Client: What surface does this binder cover? The target is a DUF3016 domain-containing protein from Methylobacterium, and the design is a 63-residue minibinder.

Target: MRRAALALALLAGLSGPAAAQVSVRYVAPERFTDAENRIGTGLTLRVTLAEMTRILQELGRRYLRPGETLDVTVLDIDLAGIEQPGFGTAQALRVVRDASPPRIRFAYTLRRGGRTLAQGEESLTDINFLLNPSARFSTGPLTYEQELLRGWFHRRFQAG

Starting binder: QPPRPLKIFNGNGYAVEYEDGELRLFKYDGKRYKPLYVDPKDYLSPELMAAVERHVREFEAEQ

Backbone model:
């Protein structure tokens, strides 16, 4: 039973990276411009990085062709909004205004069969990020960052 | 000029949006923040509401 479960776990582990077509790494993430709530709770650096990886892998599943892989090296995250202190015992809040757009800086390499098809660096932002109707109704963790990345995937890898 | 919304997120799965003089409350359901059609003053702690109202006043003063 345990050996069979271990074998299945190993096969699932080998299948997992191939199914996610996107590999994400972070360079000195403790030095990112604004990637966590430092005063309040909930949005630790570890949570932000986990969500960013999930978003990138989900977008890869949607936009990349079979056999393509994308290596992403995240160089900076400046989350939408700014963490502000609370009053008394109230927790700090993350306040999002039009003056606080998200910005994500990363390098990427697209491959197929080990051959490099494209590579480059991006510094994504959107000064009009609050006007996007999709972000307005899809307000999950890192919703603005997700829309920023989705736009990039759409422009770079749309079907065809 | 388009309205400029203010959004405020706490670390415990609530968010408040201020737009056009109205406050709207949202609750995270594990995938996204969904609107709650209630008065935030009736739902959030007094301390959190005071913090939200301070940010709203500061935002209005900057307009």
């Amino acid at each position: 039973m345990r050996r069979a479960a271990l074998a299945l776990a190993l096969l699932a582990g080998l299948s997992g990276p191939a199914a996610a077509q996107v590999s994400v790494r972070y360079v000195a993430p403790e030095r990112f411009t604004d990637a966590e709530n430092r005063i309040g709770t909930g949005l630790t650096l570890r949570v932000t990085l986990a969500e960013m990886t999930r978003i990138l892998q989900e977008l890869g599943r949607r936009y990349l062709r079979p056999g393509e892989t994308l290596d992403v090296t995240v160089l900076d995250i400046d989350l939408a909004g700014i963490e502000q202190p609370g009053f008394g015992t109230a927790q700090a809040l993350r306040v999002v205004r039009d003056a606080s757009p998200p910005r994500i800086r990363f390098a990427y390499t697209l491959r197929r069969g080990g051959r490099t098809l494209a590579q480059g660096e991006e510094s994504l932002t959107d000064i009009n990020f609050l006007l996007n109707p999709s972000a307005r109704f899809s307000t999950g963790p890192l919703t603005y960052e997700q829309e920023l990345l989705r736009g990039w995937f759409h422009r770079r890898f749309q079907a065809g | 000029q388009p309205p400029r919304p203010l959004k405020i997120f706490n670390g415990n799965g609530y968010a408040v949006e201020y737009e056009d003089g109205e406050l709207r409350l949202f609750k995270y359901d594990g995938k996204r923040y969904k609107p709650l059609y209630v008065d935030p003053k009736d739902y959030l702690s007094p301390e959190l509401m005071a913090a939200v109202e301070r940010h709203v006043r500061e935002f209005e003063a900057e307009q």

Consultant: It covers the target's strand from L93 to V96, the neighbouring loops, and a patch running from L130 to Y144. All structures and outcomes here are model predictions, so experiments could tell a different story.

Client: Each trial alters the current lead, initially the starting binder. Does E62Y reduce binding?

Consultant: Yes, predicted binding drops. E62, near the binder's end, forms a salt bridge with target R97, which neutral tyrosine cannot do. The variant's placement is uncertain, so that explanation is tentative.

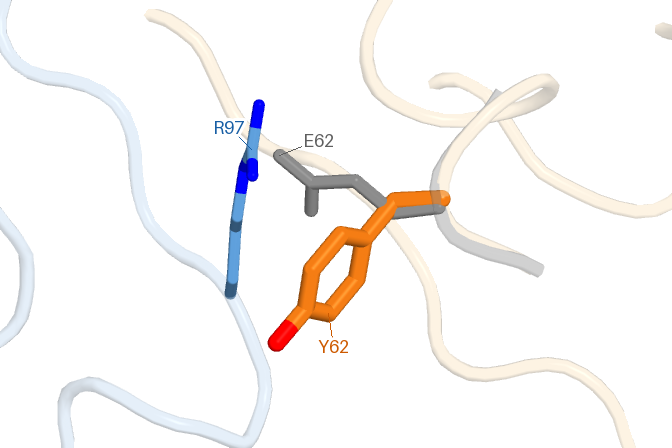
E62Y overlaid on the earlier pose near R97, with the old side chain gray, the new one orange and target residues blue. Throughout, dashed lines are the polar contacts of just the one model drawn; the text goes by what most predictions agree on, which may be fewer bonds.

Client: Would the binder bind better or worse after E19Q?

Consultant: Neither, it should be similar. On the binder's second strand, a salt bridge to target R136 becomes a hydrogen bond, apparently an adequate substitute. E19 stays.

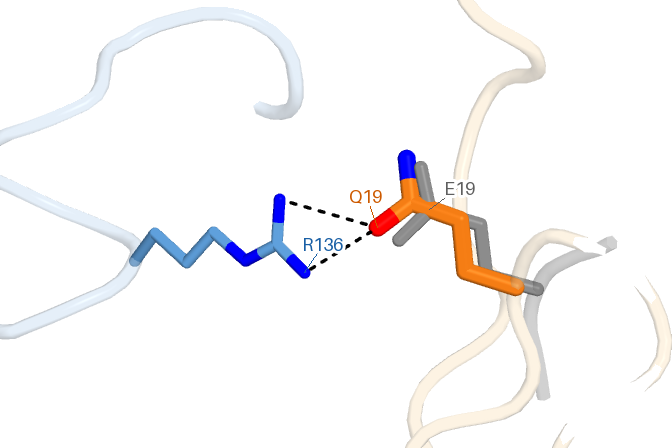
E19Q beside target R136.

Client: Is F9N worth pursuing?

Consultant: No, it is predicted to bind worse. F9, on the binder's first strand, pairs its backbone with target R94 and rests its ring against V96 and Y144. Small, polar asparagine probably cannot cover that patch, though it yields no reliable structure.

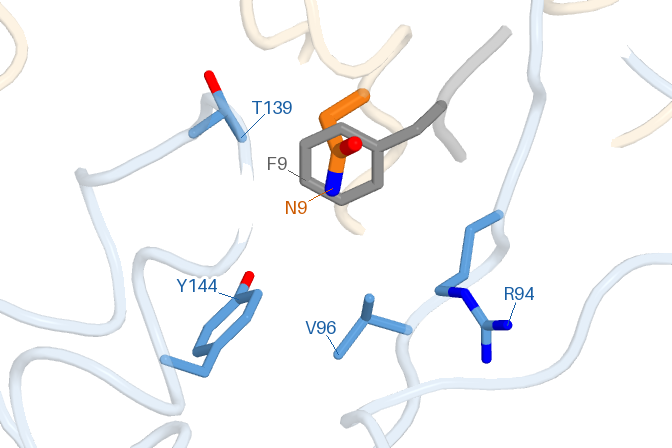
F9N with target R94, V96, T139 and Y144.

Client: How does V52W stack up against the current lead?

Consultant: Far behind it in the predictions. V52, in the binder's helix, only grazes target L93. Tryptophan may be too bulky there, but the model cannot place this variant with confidence.

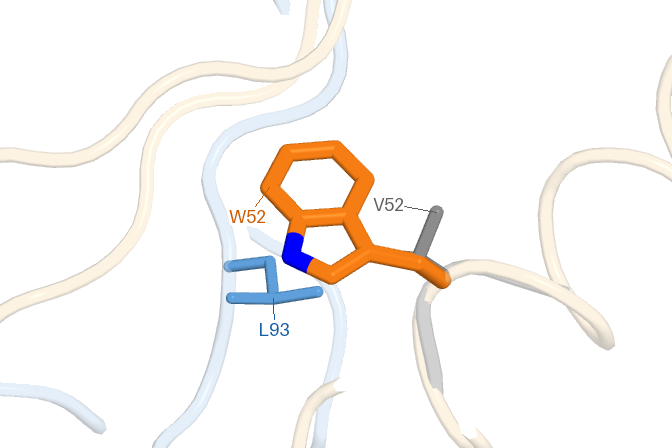
V52W overlaid on the earlier pose near target L93.

Client: I would like to know how P5R/F9Y compares in affinity.

Consultant: It is predicted to outperform the current lead, and replaces it. Binder R5 keeps proline's contact with target L130 and adds a hydrogen bond to its backbone, despite the like charge of target R136 nearby. Y9 preserves phenylalanine's backbone pairing and ring contacts. The swaps arrive together, so neither gets sole credit.

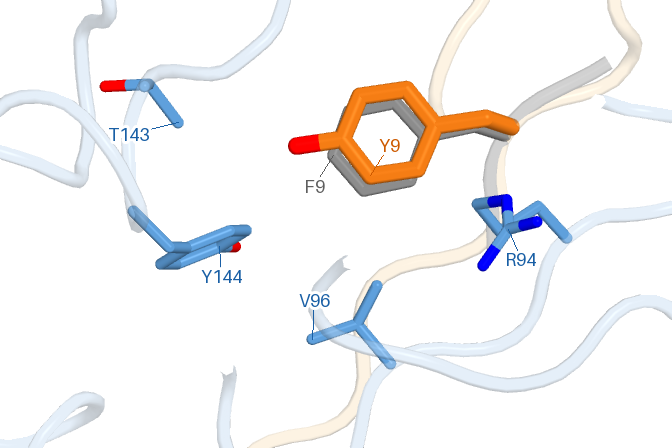
F9Y with target R94, V96, T143 and Y144.

Client: Is H55I likely to make the binder stickier?

Consultant: Yes, it is expected to be stickier, and it is carried forward. In the binder's helix, histidine touches target Q84 and V95, while isoleucine touches just V95. A fully nonpolar side chain plausibly suits that valine better.

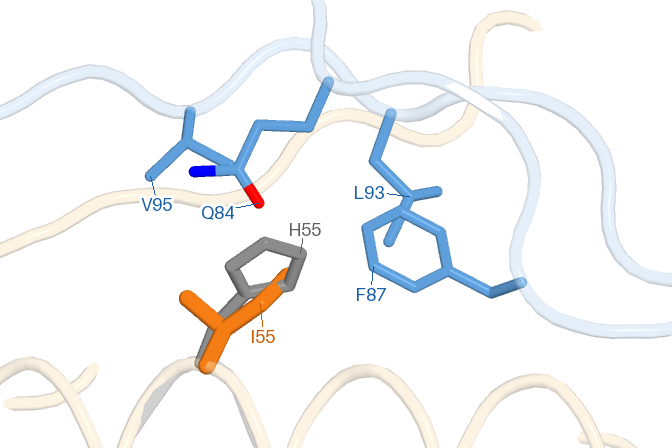
H55I with target Q84, F87, L93 and V95.

Client: Does K7F/Y9I reduce binding?

Consultant: Yes, sharply, by prediction. Binder K7 hydrogen-bonds to the backbone of target R136, and Y9 to the side chain of Y144. Neither replacement side chain can make such bonds, and position 9 loses its ring. With two swaps and no dependable structure, the cause stays open.

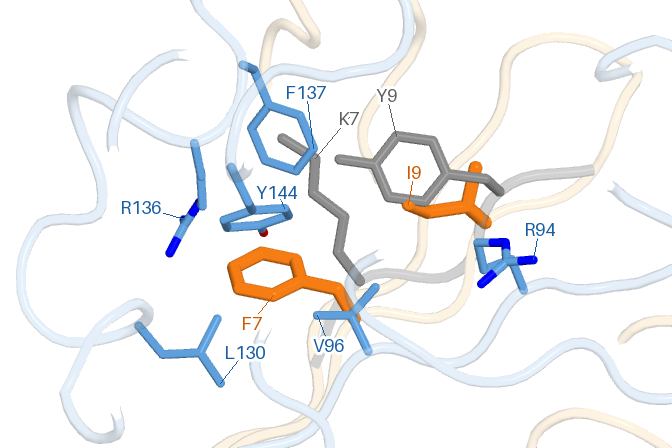
K7F/Y9I with target R94, V96, R136 and Y144.

Client: Better or worse after K7D alone?

Consultant: Better in the model, making it the current lead. Aspartate keeps the backbone pairing with target V96, gives up lysine's bond to R136, nestles against V96, F137 and Y144, and hydrogen-bonds to Y144. A short acid may also suit this arginine-rich surface better than another positive charge.

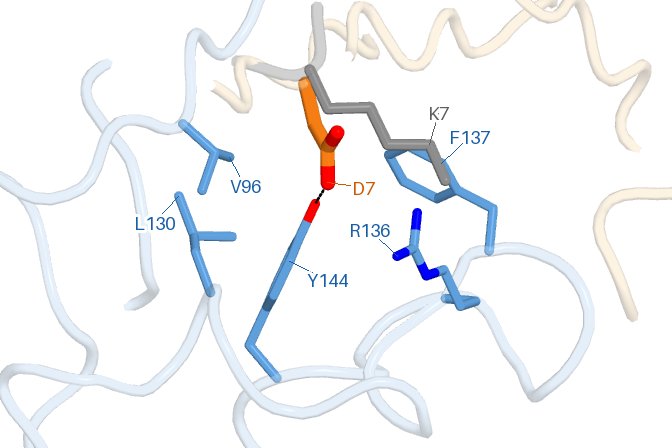
K7D with target V96, R136, F137 and Y144.

Client: Is Y37P worth pursuing?

Consultant: Yes, it is predicted to bind better and is kept. Neither residue in this binder loop makes lasting contact with the target. Elsewhere, binder L6 gains contact with target R97 and Y9 with Y144, while R5 loses a bond to target A135. Proline may stiffen the loop, but the contacts give no direct explanation.

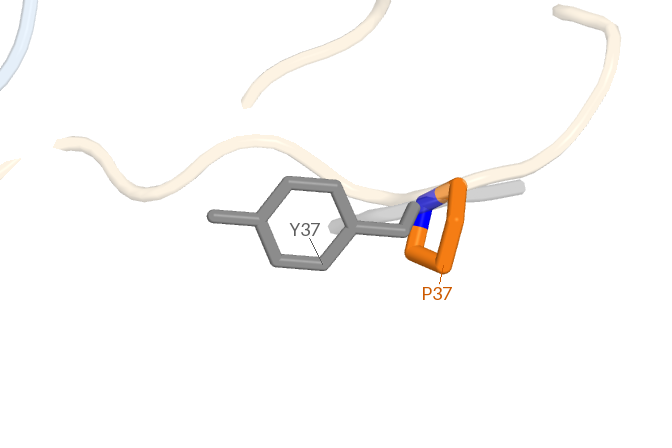
Y37P, with no target residue close enough to draw.

Client: How does E17D stack up?

Consultant: Far behind on computed binding. Both acids, on the binder's second strand, form a salt bridge with target R136, but binder Y9 loses its hydrogen bond to target Y144. Perhaps the shorter side chain reaches R136 only by shifting the interface.

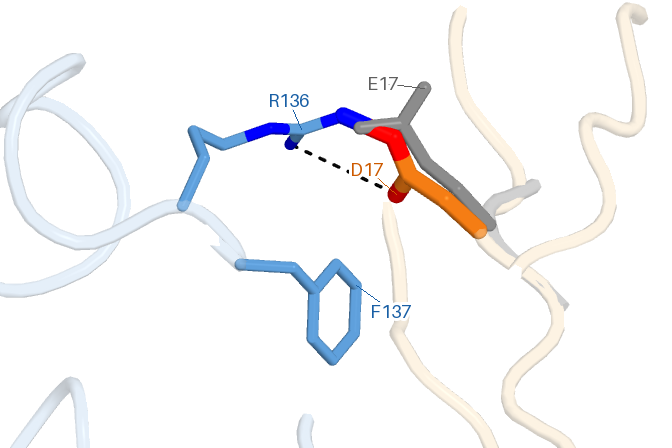
E17D with target R136 and F137.

Client: How does R32S compare in affinity?

Consultant: Its predicted affinity closely matches the current lead's. In this binder loop, serine keeps arginine's contact with target S138 and adds T139, while binder N12 loses a bond to target T41. The long, charged side chain seems dispensable, but R32 stays.

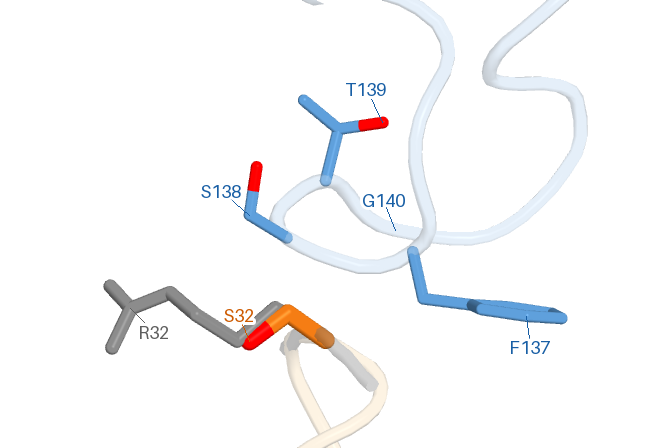
R32S beside the target loop from F137 to G140.

Client: Is R54M likely to make it stickier?

Consultant: No, the model expects it to be less sticky. R54, in the binder's helix, only brushes target P85 and F87. Methionine sits more firmly against F87, yet that evidently does not make up for losing arginine.

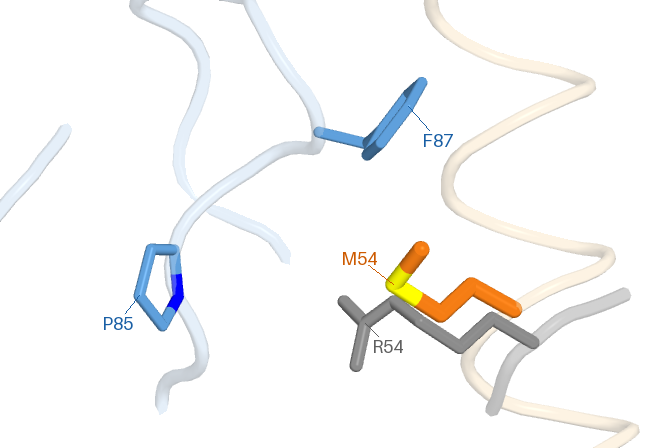
R54M with target P85 and F87.

Client: Does F59D reduce binding?

Consultant: Yes, the predicted loss is large. F59, late in the binder's helix, lies against target R97, and aspartate forms a salt bridge with it instead. A broad ring against arginine seems to be worth more here than an opposite charge.

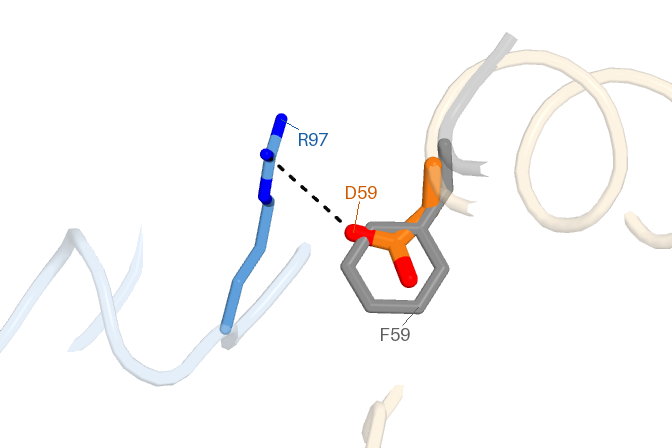
F59D beside target R97.

Client: Better or worse after E47L?

Consultant: Worse, according to the model. E47, early in the binder's helix, skims target T89 and A90, whereas leucine leans on F87. This fairly exposed spot may prefer a polar residue, though the contacts alone do not explain the loss.

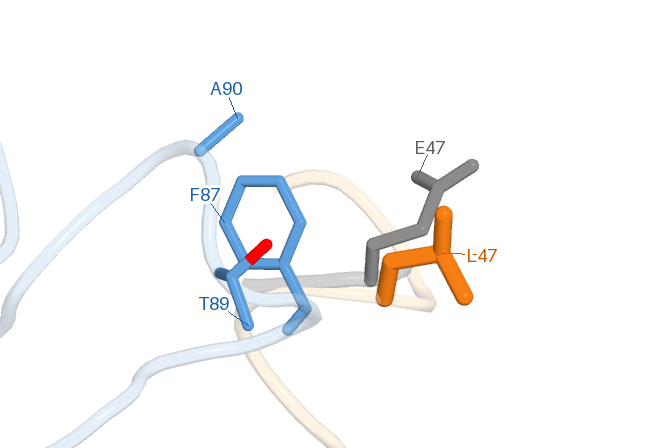
E47L with target F87, T89 and A90.

Client: Is F59L worth pursuing?

Consultant: No, it is predicted to bind much worse. Leucine hardly reaches target R97, which phenylalanine lies against. Together with F59D, this suggests a need for the ring's size and flat face, beyond mere hydrophobicity.

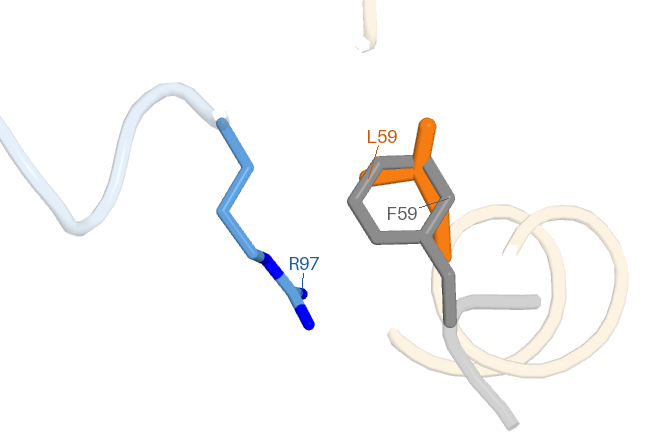
F59L beside target R97.

Client: How does R5D stack up?

Consultant: Behind the current lead in predicted binding. Both residues touch target R136, and aspartate turns a like-charge pairing into a salt bridge. That looks favorable on paper, so the contacts leave this outcome unexplained.

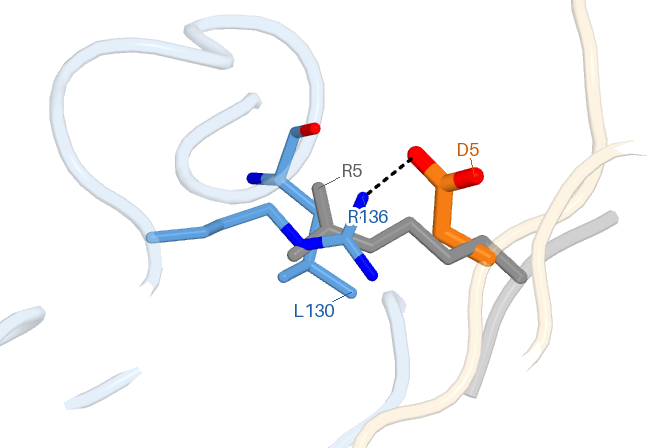
R5D with target L130 and R136.

Client: And how does L6M/Y9M compare in affinity?

Consultant: It falls short in the predictions. Binder M6 keeps leucine's contact with target R97 and adds V95. M9 retains the backbone pairing with target R94 but loses tyrosine's contacts with V96 and Y144, hydrogen bond included. The missing ring is a plausible cause, as with F9N, although M6 could contribute.

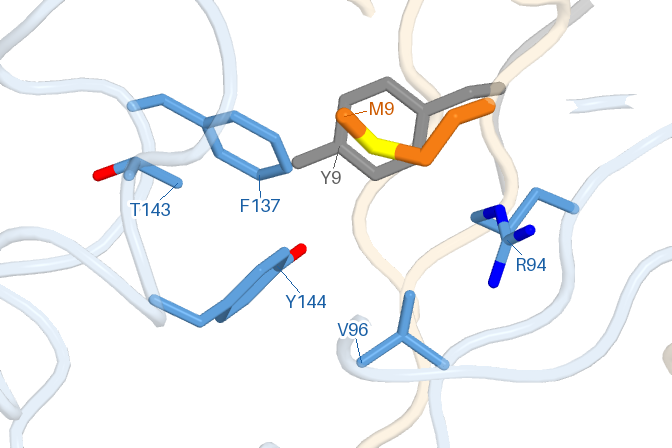
Y9M with target R94, V96, F137, T143 and Y144.

Client: Is R54L likely to make it stickier?

Consultant: No, it is expected to be far less sticky. Arginine lightly touches target P85 and F87, and leucine just F87. Both nonpolar replacements do worse, so arginine's charge or reach may matter in ways these slight contacts do not reveal.

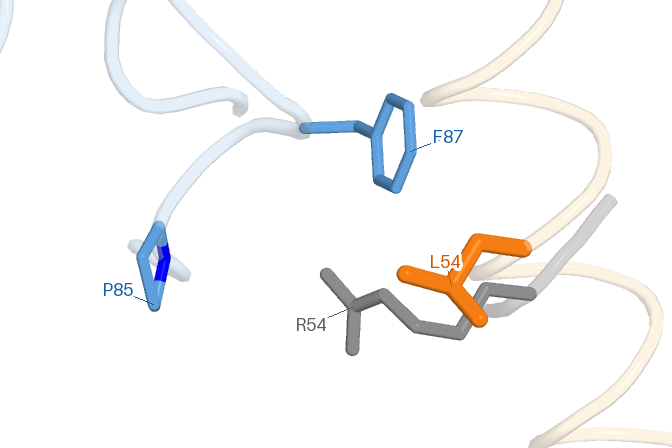
R54L with target P85 and F87.

Client: Which design is best overall?

Consultant: The one carrying P5R/K7D/F9Y/Y37P/H55I. Its predicted binding is far better than the starting binder's, and its interface is modelled with confidence.

Final binder: QPPRRLDIYNGNGYAVEYEDGELRLFKYDGKRYKPLPVDPKDYLSPELMAAVERIVREFEAEQ

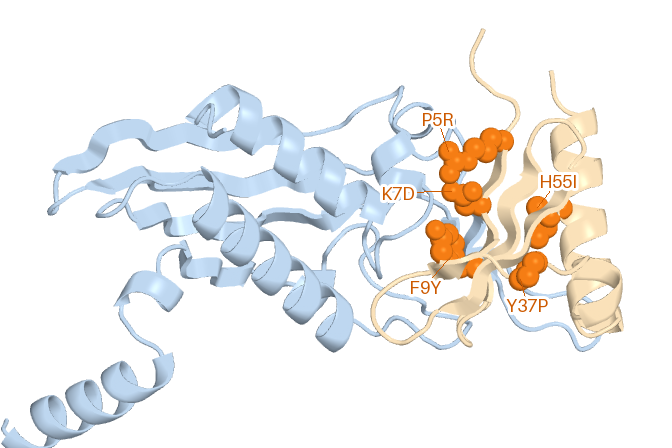
The final complex, with the target pale blue, the binder pale orange and side chains that differ from the start as orange spheres.

Client: So what does this target want from a binder?

Consultant: The predictions favor a strand that pairs with target R94 and V96, carrying a short acid at binder position 7 and an aromatic ring at 9, where D7 and Y9 both hydrogen-bond to target Y144. Nonpolar binder residues I8, L48 and I55 cover target L93 and V95. Target R97 is best served by a ring at binder position 59 and an acid at 62. Target R136 favors glutamate's length at binder position 17, while 19 accepts glutamine. Position 32 tolerates serine, and proline helps at 37, away from the interface.

The predictions argue against tryptophan at binder position 52, nonpolar swaps at 47 or 54, and giving up the rings at 9 or 59. They also warn against trusting a new salt bridge on sight, since aspartate makes one at both 5 and 59 and lowers predicted binding each time.